Mutating a nanobody against a glutaredoxin family protein

The target is a glutaredoxin family protein from a Chloroflexota bacterium.

Target sequence: MRVTLYTRVGCGLCEKADAILKRLREKGRFEIEYVDLDSDADADKRYWARIPVIAVDGEEVASAPLDEKQLAAILLR

Starting nanobody, numbered sequentially along the chain: DVQLQASGGGSVQAGGSLRLSCVASQNISTFEGMGWYRQVPGSQRERVALINNLFIDYAGSVEGRFTISRDNAKNSIYLQMNNLKPEDSAVYYCRALHGDDYWGQGTQVTVSS

The predicted pose of the binder on its target:
């Protein structure tokens, strides 16, 4: 399972989302991929006003405001 | 389809103030967000400020000097720019996310020493 965090340098909420994903990865088995909106024009067009956004295997599953309990239910089997 | 009309640019001496306005062609209360970007010739557009229903965000170079605000009744966002510096000289663009990504035409800000 591949979990994608859409993020940008200087995004405080994105840092919090990253911390949640890293905690959940200690309990589950998934890869974390980072997409930096400053380096990806298509992601920027889609998400610049909505980050952080989390996708699983390419499908958006959550965006701000993020709930660790809901993310655990999605990401932990 | 969203159209954005930016205005309020001009020339000002360093330390001065300007207020930019951006009017959208439709109700902005359902937009995912709006913001201001700026561009100096030969560089990429850089984010200045962002507003959505959850938060406001600023580039570090303008924090404490610039204030973004939103007036849903006027379908508008604003950028109050205080303590302007020559480095703030650029073309300022309004941006909106509403299903798709939309850009307004730029308004020139020139800050002289």
């Amino acid at each position: 399972m591949r979990v994608t965090l859409y993020t940008r340098v200087g995004c405080g909420l994105c840092e919090k989302a990253d911390a949640i994903l890293k905690r959940l990865r200690e309990k589950g088995r998934f890869e974390i991929e980072y997409v930096d909106l400053d380096s990806d024009a298509d992601a920027d067009k889609r998400y610049w006003a909505r980050i952080p956004v989390i996708a699983v295997d390419g499908e958006e599953v959550a965006s701000a405001p993020l709930d660790e309990k809901q993310l655990a239910a999605i990401l932990l089997r | 389809d969203v159209q954005l009309q930016a205005s309020g640019g001009g020339s000002v001496q360093a330390g001065g103030s300007l207020r930019l306005s951006c009017v959208a062609s439709q109700n902005i209360s359902t937009f995912e967000g709006m913001g201001w970007y700026r561009q100096v010739p030969g560089s990429q557009r850089e984010r200045v400020a962002l507003i959505n229903n959850l938060f406001i965000d600023y580039a570090g170079s303008v924090e404490g000097r610039f204030t973004i605000s939103r007036d849903n009744a006027k379908n508008s966002i604003y950028l109050q720019m205080n303590n302007l510096k020559p480095e703030d000289s650029a073309v300022y663009y309004c941006r909106a996310l509403h299903g798709d990504d939309y850009w307004g035409q730029g308004t020139q800000v020139t800050v002289s020493s």

All structures and changes in binding described here are computed by a model, and none is measured.

The first step is D57A+R95Y. In the starting binder, which is the initial baseline, Asp57 in CDR2 forms a salt bridge with target Arg8, while Arg95 in CDR3 forms another with target Asp44 and rests against target Trp48. Predicted affinity decreases sharply. The model cannot place the mutant with confidence. Removing both charge pairs is a likely cause, though their separate costs are unknown.

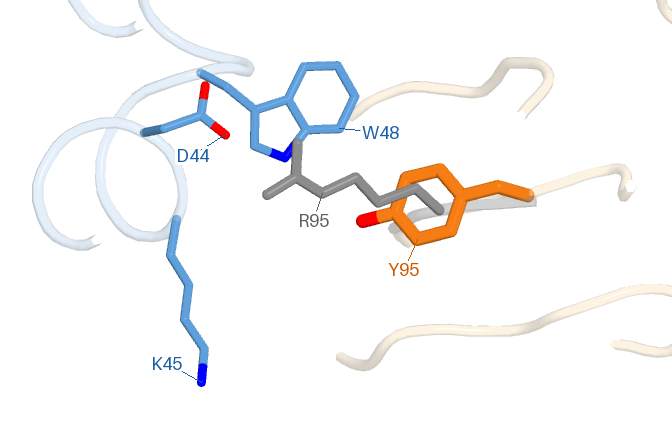
Binder mutation R95Y near target Asp44, Lys45 and Trp48, with the old side chain in gray, the new one in orange and target residues in blue. Only one of the repeated predictions is pictured each time, with dashes for its possible hydrogen bonds; a bond that most other predictions lack is treated as absent in the text.

R95F replaces the same arginine, the partner of target Asp44 and Trp48, and leaves binder Asp57 alone. The calculation strongly disfavors it. Again no reliable binding mode emerges. Phenylalanine could in principle lie against tryptophan but cannot pair with aspartate, which suggests that the positive charge matters here.

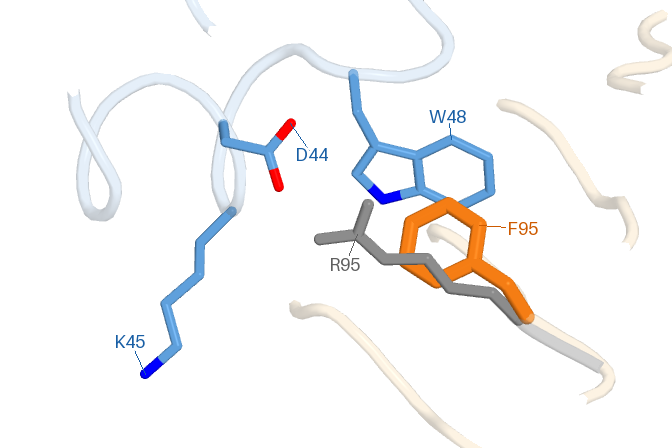
R95F beside target Asp44, Lys45 and Trp48.

N52W+L54W alters CDR2, where binder Asn52 hydrogen bonds to the backbone of target Ala49 and binder Leu54 sits against target Ala64 and Pro65. The pair underperforms by a wide margin in silico. The new Trp52 contacts target Ala49 and Ile51 and bonds to the Ile51 backbone, but Trp54 finds no stable partner. Binder Tyr37 also loses target Trp48, and binder Leu50 loses target Ala49. Two bulky rings may keep their neighbors from seating properly.

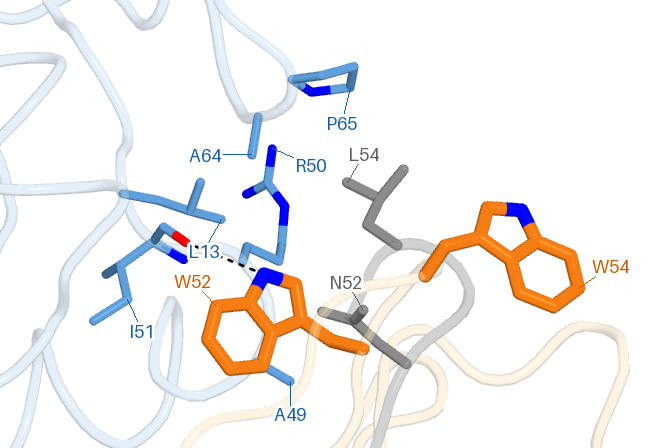
N52W+L54W with target Ala49, Ile51, Ala64 and Pro65.

Next is D101W in CDR3. Binder Asp101 lies against target Lys45 and hydrogen bonds to target Trp48. The mutation is computed to be highly unfavorable. The resulting complex is too uncertain to read, but tryptophan lacks the oxygen atoms with which aspartate accepts hydrogen bonds, and it may also be too large.

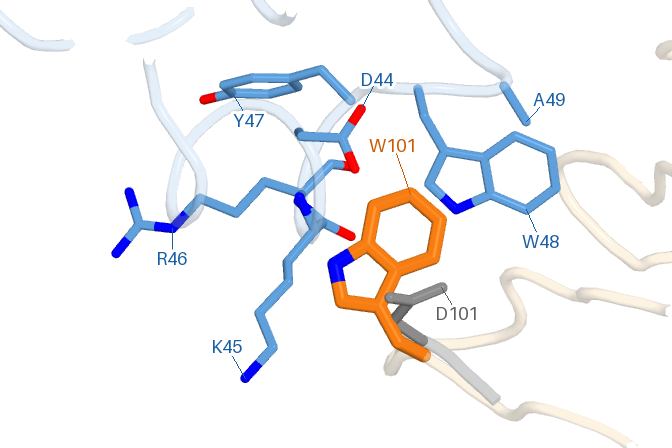
D101W alongside the target stretch from Asp44 to Ala49.

L97W enlarges a CDR3 leucine that touches target Trp48, Ala49 and Arg50. Predicted affinity decreases. The tryptophan keeps the first two contacts but loses Arg50. Binder Tyr37, Leu50 and Asp101 lose their packing against target Trp48, Ala49 and Lys45, respectively. Binder Arg47 gains a hydrogen bond to the target Val9 backbone and a salt bridge with target Asp38, but these apparently do not repay the disturbed packing.

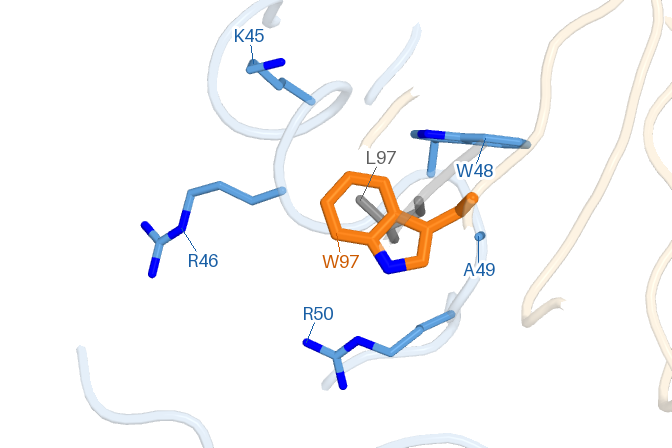
L97W near target Trp48, Ala49 and Arg50.

Still working from the starting design, the next step is L50I+F55D in CDR2. Binder Leu50 contacts target Trp48 and Ala49, and binder Phe55 leans on target Leu13. This variant outperforms the baseline in silico, and both mutations are carried forward. Ile50 keeps the leucine's partners, while Asp55 only grazes Leu13. The contacts do not explain the gain, and neither mutation can be credited alone.

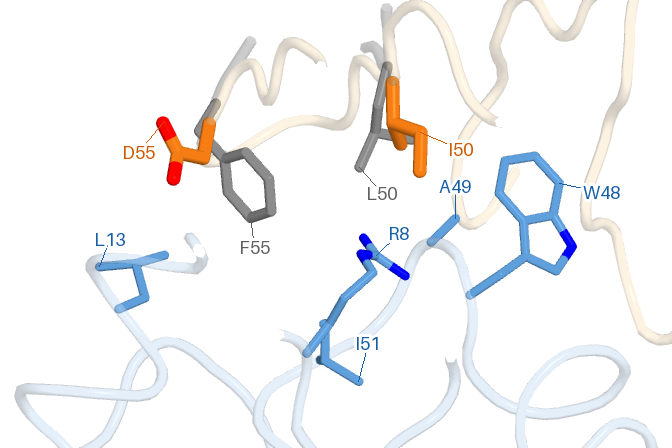
L50I+F55D with target Leu13, Trp48 and Ala49.

G33F+D101E adds a ring at binder Gly33 in CDR1, which only skims target Trp48 and Ala49, and lengthens binder Asp101, the partner of target Lys45 and Trp48. The combination is heavily disfavored by the calculation. No dependable placement is found. There may be no room for the ring, or the longer acid may misalign its hydrogen bond.

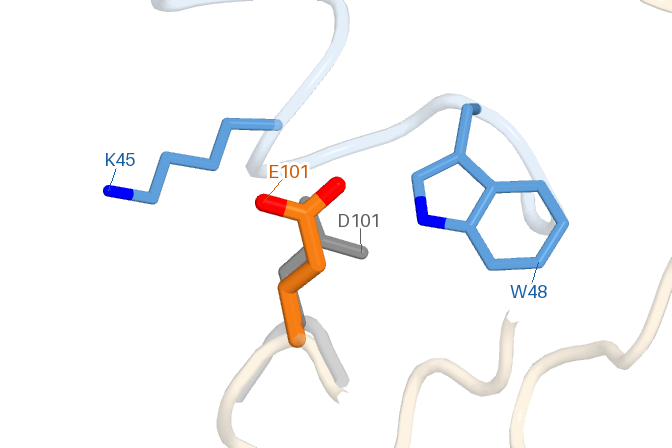
D101E beside target Lys45 and Trp48.

D55V replaces the recently introduced binder aspartate, which hardly reaches target Leu13. Predicted affinity increases, and the baseline now carries Ile50 and Val55. The valine packs against Leu13. Because this mutation comes alone, the inference is more direct: a nonpolar side chain probably suits the target leucine better than a carboxylate, which is costly to remove from water.

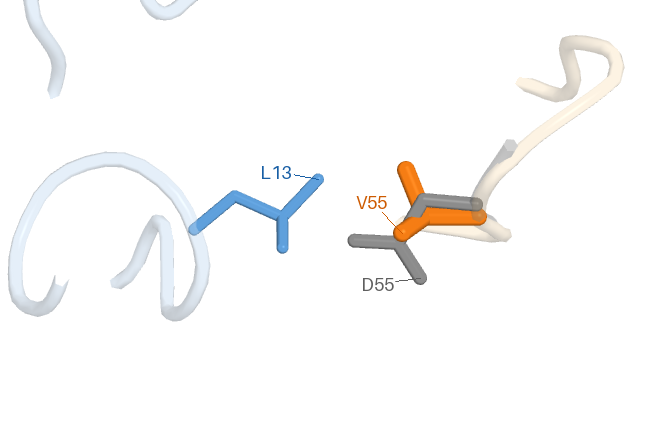
D55V next to target Leu13.

L54A trims the neighboring binder leucine, which in this baseline touches target Leu13 as well as Ala64 and Pro65. The mutant underperforms in silico. Alanine makes no lasting contact with the target, so the reach of leucine seems necessary to cover this nonpolar patch.

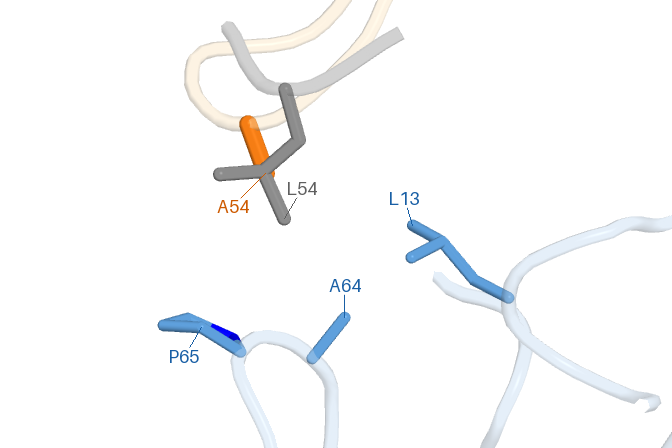
L54A with target Leu13, Ala64 and Pro65.

E32W+D57N removes two binder acids: Glu32 in CDR1, which lies along target Arg50, and Asp57, which pairs with target Arg8. The change is computed to be unfavorable. Trp32 still rests on Arg50, whereas Asn57 has no salt bridge and merely brushes target Gly10. The missing charge pair is a plausible cause, although losing a negative charge near Arg50 could contribute.

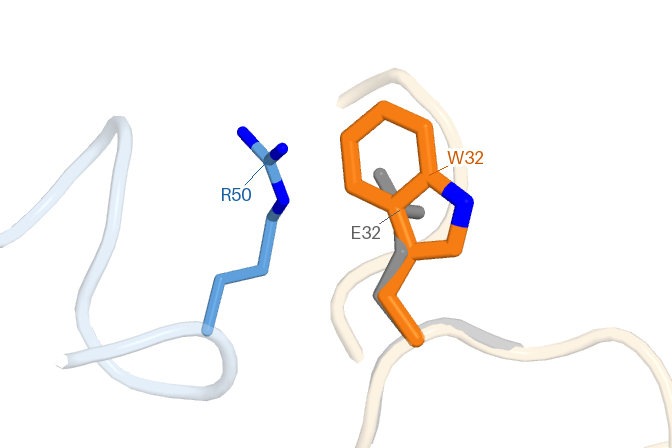
E32W beside target Arg50.

N52L exchanges the binder asparagine that bonds to the target Ala49 backbone for a nonpolar residue of similar size. There is a large decrease in predicted affinity, and the model settles on no convincing complex. A leucine side chain cannot form hydrogen bonds. Together with the earlier tryptophan variant, which bonded elsewhere on the target backbone, this suggests a need for a compact polar group directed at Ala49.

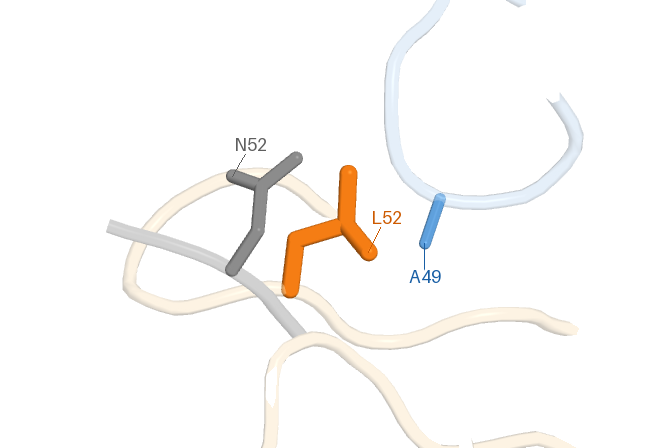
N52L near target Ala49.

In M34I+I50Y, the residues replaced are binder Met34 in CDR1, at the fringe of target Trp48, and binder Ile50, seated against target Trp48 and Ala49. The calculation strongly disfavors the pair. Ile34 has no steady partner, while Tyr50 keeps both contacts and adds a hydrogen bond to the Ala49 backbone. The whole binder shifts, however. Its Glu32 leaves target Arg50, its Tyr37 moves from target Trp48 to Arg8, and its Arg45 and Arg47 make new hydrogen bonds. The larger ring may force this rearrangement, at a cost the extra bonds do not cover.

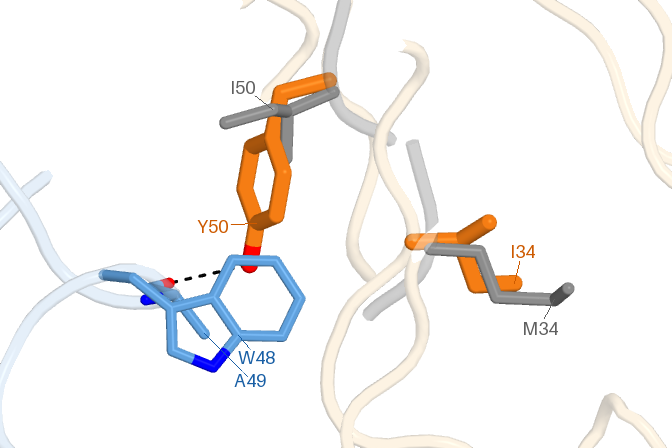
M34I+I50Y with target Trp48 and Ala49.

M34F+A96L puts bulkier side chains at binder Met34 and at Ala96 in CDR3, both in only glancing contact with target Trp48. Predicted affinity decreases. Neither new residue engages the tryptophan any further, and binder Tyr37 loses its contact with it. The added volume perhaps disturbs the binder's own packing.

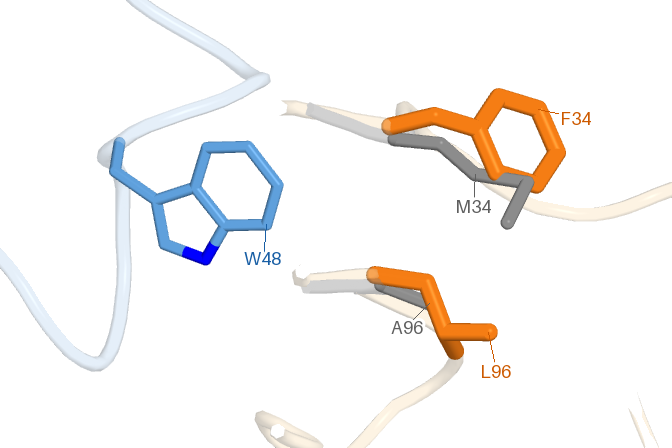
M34F+A96L near target Trp48.

V55Y places an aromatic ring where binder Val55 meets target Leu13. Predicted affinity is essentially unchanged, and the baseline keeps valine. Tyrosine maintains the Leu13 contact and adds a hydrogen bond to the target Ile51 backbone. The packing common to both residues appears to matter more than their size or the extra bond.

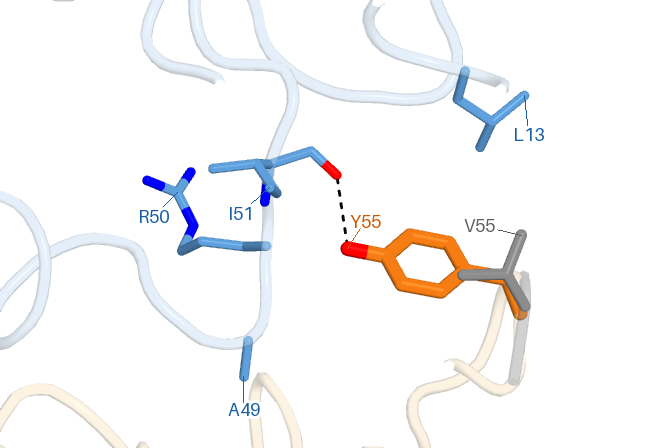
V55Y with target Leu13, Ala49, Arg50 and Ile51.

E32S+G35R shortens binder Glu32, the neighbor of target Arg50, and puts a long, charged side chain at binder Gly35, a CDR1 residue that scarcely meets target Trp48. The variant falls far short of the baseline in silico. Its position on the target is uncertain. Crowding by the new arginine and loss of the Arg50 contact are both possible explanations.

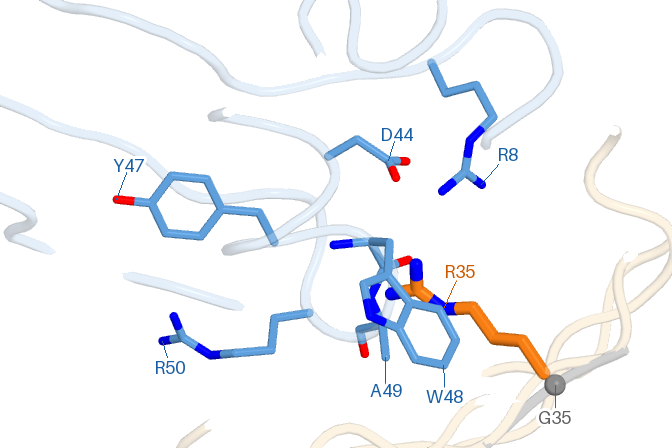
G35R among target Arg8, Asp44, Trp48 and Arg50.

I50L+L97K restores the original leucine at binder position 50 and introduces a charge at Leu97. Both old residues touch target Trp48 and Ala49, and Leu97 also reaches target Arg50. The result is computed to be very unfavorable. Leu50 keeps the same partners, while Lys97 retains Trp48 and Ala49, loses Arg50 and bonds to the target Lys45 backbone. Binder Glu32, Leu54 and Asp57 lose target Arg50, Ala64 and Arg8, respectively. Since Leu50 was compatible with those contacts at the start, lysine is the likelier cause, perhaps because it is repelled by this basic stretch of the target.

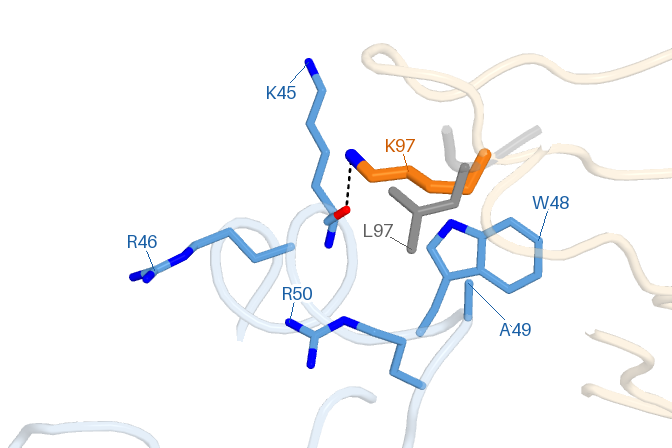
L97K near target Lys45, Trp48, Ala49 and Arg50.

D101T substitutes a small, neutral, polar residue for the binder aspartate that contacts target Lys45 and Trp48. The calculation shows no clear preference, so Asp101 stays. Threonine preserves the hydrogen bond to Trp48 and forms one to the Lys45 backbone. This suggests that the position depends more on compact size and hydrogen bonding than on charge.

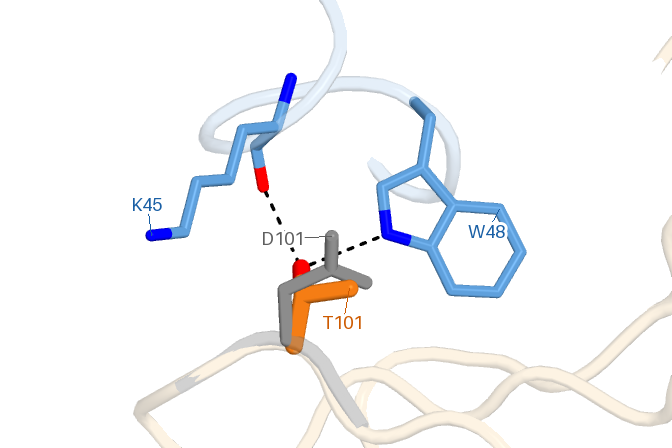
D101T beside target Lys45 and Trp48.

The best design overall carries L50I+F55V relative to the start, with position 55 having passed through aspartate. It outperforms the starting nanobody in silico, and its interface is predicted with confidence.

Final sequence: DVQLQASGGGSVQAGGSLRLSCVASQNISTFEGMGWYRQVPGSQRERVAIINNLVIDYAGSVEGRFTISRDNAKNSIYLQMNNLKPEDSAVYYCRALHGDDYWGQGTQVTVSS

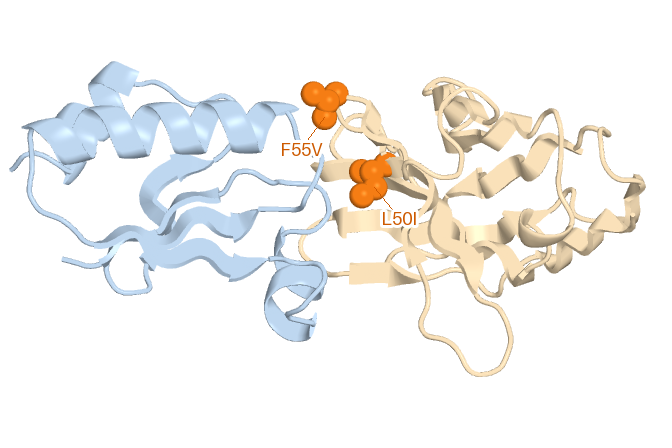
The final complex, with the target in pale blue, the binder in pale orange and the side chains of binder Ile50 and Val55 as orange spheres.

The predictions favor a binder that surrounds target Trp48 and Ala49 with closely fitting side chains. Binder Ile50 and Leu97 provide medium-sized aliphatic surfaces, with Tyr37 also against the tryptophan and Glu32 along target Arg50. At the nonpolar patch formed by target Leu13, Ala64 and Pro65, the predictions favor leucine at binder position 54 and a residue that can pack against Leu13 at position 55, where valine and tyrosine serve about equally.

Among polar contacts, they favor keeping binder Arg95 paired with target Asp44 and binder Asn52 bonded to the target Ala49 backbone. Binder position 101 suits a small hydrogen-bonding partner for target Trp48, either aspartate or threonine. Binder Asp57 opposite target Arg8 also seems worth keeping, although it is never mutated alone.

The calculation disfavors tryptophan at binder positions 97 and 101, alanine at 54, and nonpolar replacements at 52 and 95. It also disfavors the paired mutations that add bulk at binder positions 33 to 35, 50, 52 and 54, or a positive charge at 97. In these models, a new hydrogen bond does not make up for displacing the contacts already in place.